Side-chain replacements in a nanobody against a carboxypeptidase inhibitor

The target is the carboxypeptidase inhibitor of Rhipicephalus bursa: NECVSKGFGCLPQSDCPQEARLSYGGCSTVCCDLSKLTGCKGKGGECNPLDRQCKELQAESASCGKGQKCCVWLH

The starting nanobody, numbered sequentially along its chain, is: EVQLLESGGGEVQPGGSLRLSCAASGFLVSTSKMSWYRQAPGKQREWVSVIFFFGLTFYAESVKGRFTISRDNAKNTLYLQMSSLRAEDTAVYYCVRSRGLTRSRGGDDDYYWGQGTLVTVKP

Backbone model:
Amino acid sequence: NECVSKGFGCLPQSDCPQEARLSYGGCSTVCCDLSKLTGCKGKGGECNPLDRQCKELQAESASCGKGQKCCVWLH
Amino acid sequence: EVQLLESGGGEVQPGGSLRLSCAASGFLVSTSKMSWYRQAPGKQREWVSVIFFFGLTFYAESVKGRFTISRDNAKNTLYLQMSSLRAEDTAVYYCVRSRGLTRSRGGDDDYYWGQGTLVTVKP
């Protein structure tokens, strides 16, 4: 599709902030410039309580706010 | 339609090397969370390695230092370079794409699996 042919990705609207959204077609969702995704969610992580056992992406935990850390799921 | 086609499996002597390839279509490898899994006869499926869309990689402890996950975004292809192979590495290896940015919750709706390629390390 057009979005993919331009080197971008199709993501659910909830995973693509408005400033990263592109108008290229072909997605049933939204076309997203992944280079603009920042913070824990932008890197594919999920914010979880500090006591959760997970692989922490420490560089992005600050984006989760107080009492949380950024977890990435290996599997 | 998402398709994943593994290749590069075969028989190898202990200590040998193989490179597995996974040709992807219907999506970009560069924008995806891509993984390798394996399943030895009679054992449960085992996670081997992952590469995230931003390039960071992780490995199961049993393969760390011996296997390298990589990708060629221009060819839309995922690789697993295996070296120092051992008999316990004998398994069917699967290329796996995760659709979402969050963890799997036990259902496979967000996962796409290839058909697998057999790696046999001779005794």

Every structure and binding outcome described here comes from computation rather than measurement.

The first mutant combines K33Y and F54E, and the predicted verdict is an impaired binder. In the starting design, binder Lys33 hydrogen-bonds to the backbone of target Trp73, and binder Phe54 rests against target Lys43. The mutant cannot be placed reliably on the target, so neither replacement can be singled out. The starting design remains the current lead.

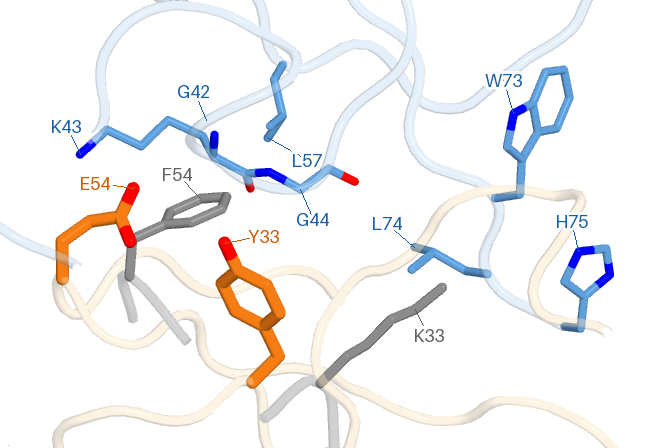
K33Y and F54E, with old side chains in gray, new ones in orange, and target residues, including Lys43 and Trp73, in blue. Here and below, any dashes link polar atoms that lie close in one sampled model; the description keeps to bonds found in a majority of the models.

Computationally, the mutant carrying F54K and S104R binds more favorably than the current lead. Binder Lys54 gives up the contact with target Lys43 and only brushes Leu34, Leu37 and Gly42. Binder Arg104 lies against target Trp73, whereas serine merely grazed His75. Arginine's flat, charged end suits an aromatic ring, which may explain the gain, although the replacements are not tested separately. Both are carried forward.

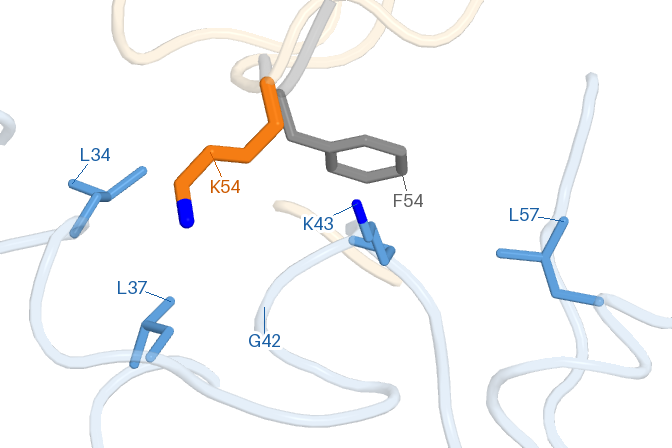
F54K near target Leu34, Leu37, Gly42 and Lys43.

Engineered into the current lead, T102R and R104G are predicted to loosen binding. Binder position 102 trades its hydrogen bond to target Asp15 for a salt bridge with Glu46, but also brings positive charge near target Arg52. Binder Gly104 has no side chain to cover target Trp73. Either change could be costly, and neither is kept.

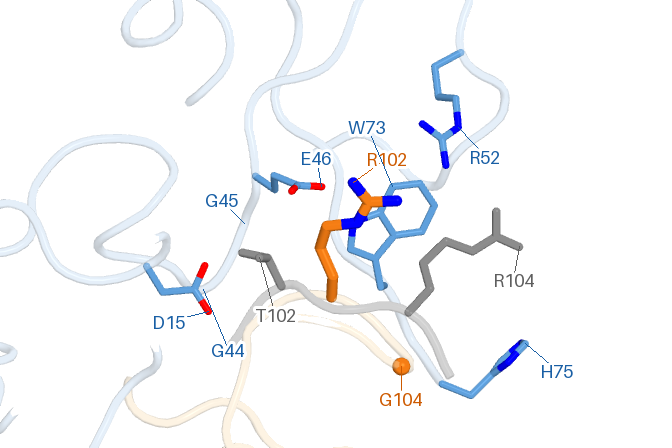
T102R and R104G with target Asp15, Glu46, Arg52 and Trp73.

When F52L and R99K are modeled together, the complex is stabilized. Binder Leu52 touches target Gly44 and Val72 as phenylalanine did, and binder Lys99, like the arginine before it, only skims target Pro12. These local contacts do not explain the gain, though elsewhere binder Leu101 now reaches target Leu34. This mutant becomes the current lead.

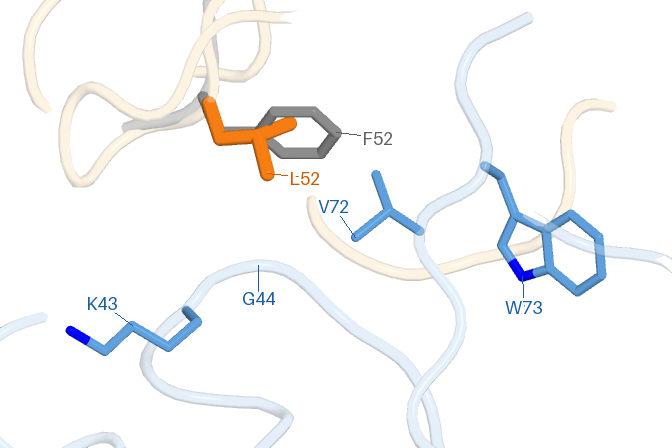
F52L beside target Gly44 and Val72.

For R104W, the predicted effect on binding is strongly unfavorable. Binder Arg104 lay against target Trp73, despite the nearby positive charge of target Arg52; tryptophan meets target His75 instead. Binder Leu101 also loses target Leu11 and Leu34, and binder Thr102 loses its hydrogen bond to target Asp15. The bulky ring appears to unsettle this stretch of CDR3, the third binding loop, so arginine stays.

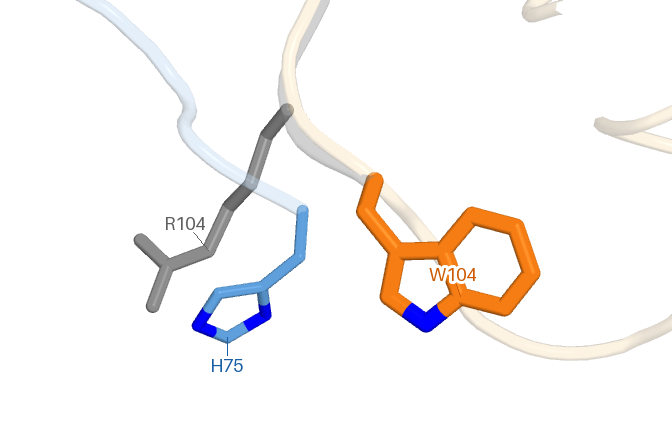
R104W near target His75, with the old binder laid onto the new pose.

Predicted binding strength for the mutant with G100W and L101T is far lower than for the current lead. Binder Trp100 makes fuller contact with target Pro12 than glycine did. Binder Thr101 keeps target Leu11 but loses Leu34 and the backbone hydrogen bond to Asp15. Threonine may be too short to span the two target leucines, or the loop may need glycine's flexibility. Both replacements are dropped.

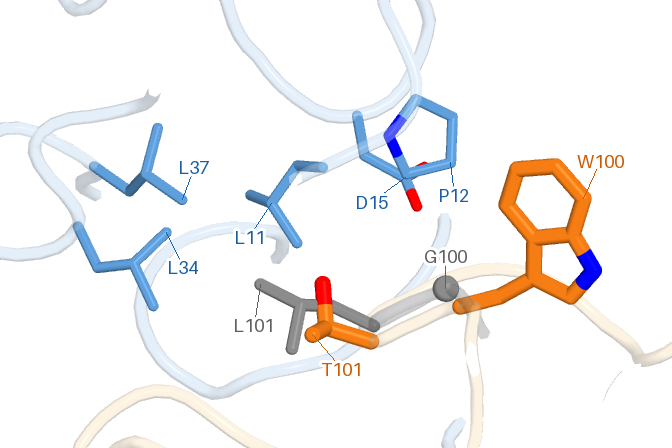
G100W and L101T with target Leu11, Pro12, Asp15 and Leu34.

For L28T, the computed verdict is a weaker binder. Leu28, in the binder's CDR1, touches target Val4 and Gly7, while threonine retains only Gly7. Nearby, binder Thr31 shifts from target Gly9 and Leu34 toward Gly7. A shorter, more polar side chain probably covers this nonpolar spot less well, and leucine is retained.

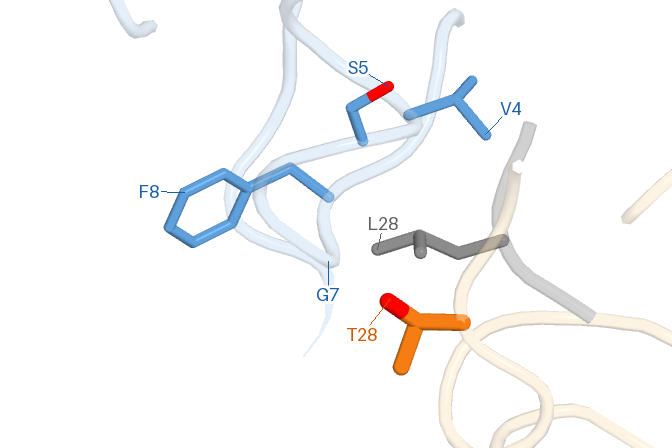
L28T beside target Val4 and Gly7.

Computationally, the T102R mutant binds much less favorably than the current lead. Binder Thr102 hydrogen-bonds to target Asp15 and fits against Gly44 and Gly45. Arginine forms salt bridges with target Asp15 and Glu46 and hydrogen bonds with Ser14, yet it leaves the glycines, and binder Trp47 and Val50 lose contacts at the target's C-terminus. A close fit against exposed backbone seems to matter more here than added charge pairs. Threonine stays.

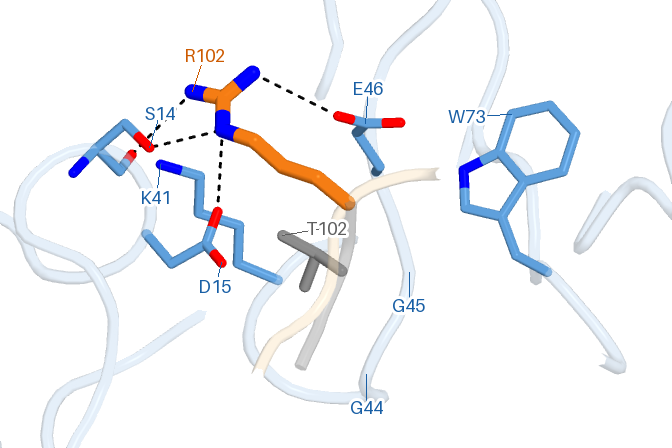
T102R among target Ser14, Asp15, Gly44, Gly45 and Glu46.

Introduced into the current lead, L28F and R104I are expected to loosen binding greatly. Binder Phe28 keeps target Val4 but exchanges Gly7 for Asn1. Binder Ile104 finds no lasting partner in place of target Trp73, and binder Thr102 again loses its hydrogen bond to target Asp15. The resemblance to R104W points toward position 104, without clearing L28F. Neither is adopted.

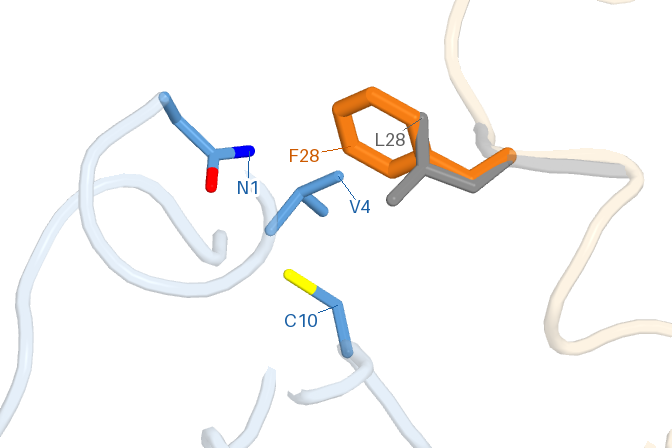
L28F near target Asn1 and Val4, with the old binder laid onto the new pose.

When L52F is modeled, the stability of the complex is about the same. Either binder side chain contacts target Gly44 and Val72, so this site appears to accept both hydrophobic shapes. Because this reverses F52L at little cost, it hints that R99K contributed to the earlier gain, though the contacts offer no reason. The current lead keeps Leu52.

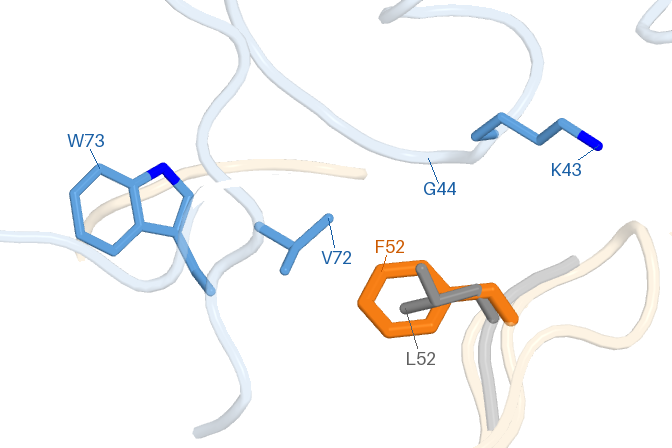
L52F beside target Gly44 and Val72.

The predicted effect of G106D on binding is favorable. Neither glycine nor aspartate at this CDR3 position makes a persistent contact with the target. Elsewhere, binder Arg103 gains a salt bridge with target Asp15, while binder Val50 loses target Leu74. The benefit is presumably indirect, perhaps because aspartate restricts the loop or offsets its positive charge. G106D joins the current lead.

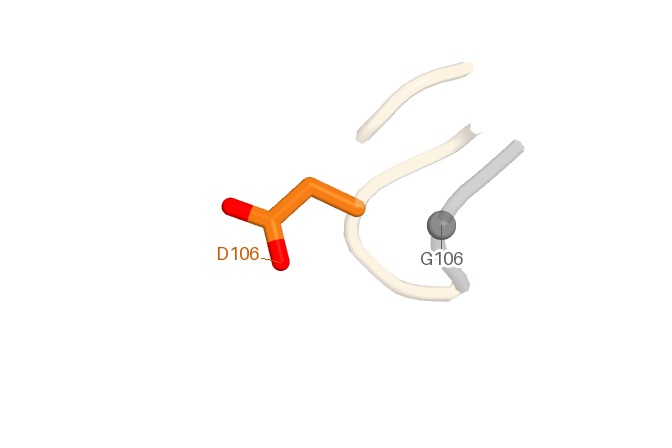
G106D, with no target residue close enough to be drawn.

Modeled binding strength for the mutant with F53W and T102Q falls far below that of the current lead. Binder Trp53 keeps target Leu34 and Gly44, adds Leu11, and hydrogen-bonds to the backbone of Lys41 and Gly42. However, binder Leu101 loses target Leu11 and Leu34, as though crowded out by the larger ring. Binder Gln102 moves to target Ser14 and Glu46, giving up threonine's hydrogen bonds to Asp15 and Lys41 and its fit against the glycines. Either replacement may be responsible, and both are discarded.

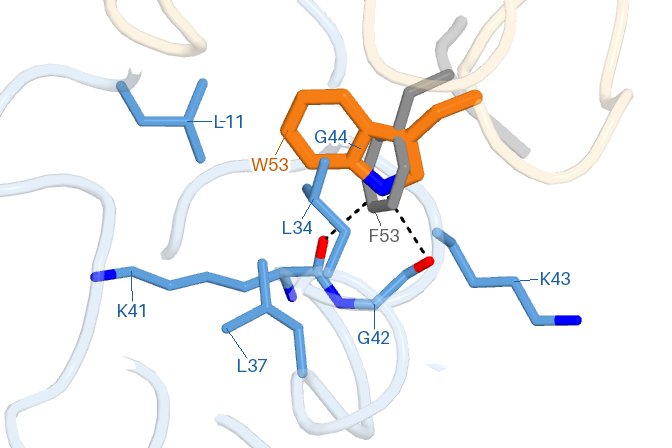
F53W among target Leu11, Leu34, Lys41 and Gly42.

For F58L with L101I, the predicted verdict is a severely impaired binder. In the current lead, binder Phe58 lies against target Lys55, Val72 and Leu74, and binder Leu101 against target Leu11, Asp15 and Leu34. The mutant yields no trustworthy bound arrangement, so its contacts are unknown. Both replacements remain hydrophobic, suggesting that size or shape matters at one or both sites. The lead is unchanged.

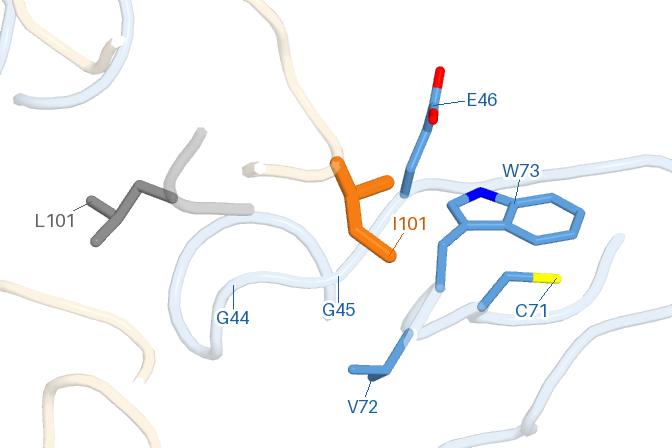
L101I near target Gly44, Glu46 and Val72, with the old binder laid onto the new pose.

Computationally, the mutant carrying R103F and R104G binds far less favorably than the current lead. It removes the binder arginines that form a salt bridge with target Asp15 and cover target Trp73, respectively. No dependable complex emerges, so the cause is uncertain, but the result agrees with every other mutant that gives up Arg104. Both arginines stay.

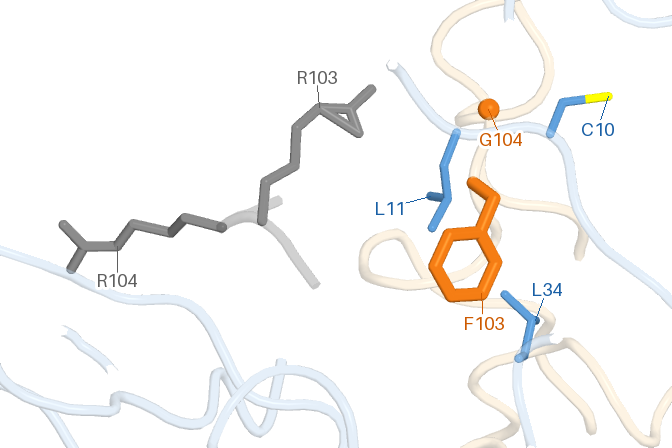
R103F and R104G near target Cys10, Leu11 and Leu34, with the old binder laid onto the new pose.

Engineered into the current lead, Y111K is predicted to tighten binding. Tyrosine and lysine at this binder position both make only glancing contact with target His75. Meanwhile, binder Arg103 switches its salt bridge from target Asp15 to Glu46 and gains contact with Ser14. The improvement may therefore come from a rearrangement of CDR3, and the replacement is kept.

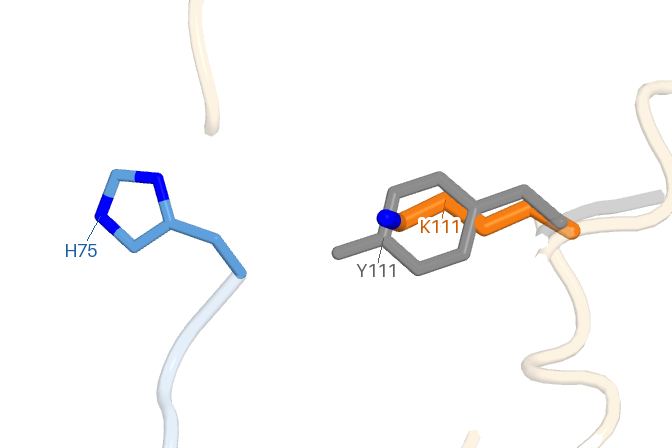
Y111K near target His75.

The best design overall carries F52L, F54K, R99K, S104R, G106D and Y111K. Its interface is modeled with confidence, and it is predicted to bind far better than the starting nanobody. Its sequence is: EVQLLESGGGEVQPGGSLRLSCAASGFLVSTSKMSWYRQAPGKQREWVSVILFKGLTFYAESVKGRFTISRDNAKNTLYLQMSSLRAEDTAVYYCVRSKGLTRRRDGDDDKYWGQGTLVTVKP

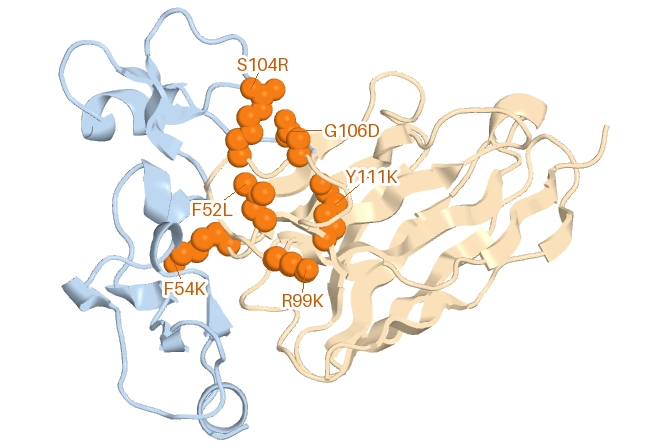
The whole final complex, with the target in pale blue, the binder in pale orange, and side chains that differ from the start as orange spheres.

Against this target, the predictions favor a closely fitted CDR3. Binder position 101 is best served by a leucine spanning target Leu11 and Leu34, and position 102 by a compact threonine that hydrogen-bonds to target Asp15 and Lys41 while resting on Gly44 and Gly45. Arginines at binder positions 103 and 104 engage target Glu46 and Trp73, respectively. Binder Asp106 and Lys111 are also favored, apparently for indirect reasons.

Around that loop, the favored surface is largely hydrophobic: binder Leu28 on target Val4, leucine or phenylalanine at binder position 52 on target Val72, binder Phe53 on target Leu34, and binder Trp47, Val50 and Phe58 around target Leu74. Binder Lys33 adds a hydrogen bond to the backbone of target Trp73.

The predictions disfavor long side chains at binder position 102, threonine at 28, and giving up Arg104. Replacements at binder positions 33, 53, 58, 100, 101 and 103 also call for caution, although each was tried only as part of a pair. New salt bridges or hydrogen bonds appear to be a poor trade when they displace contacts that already fit.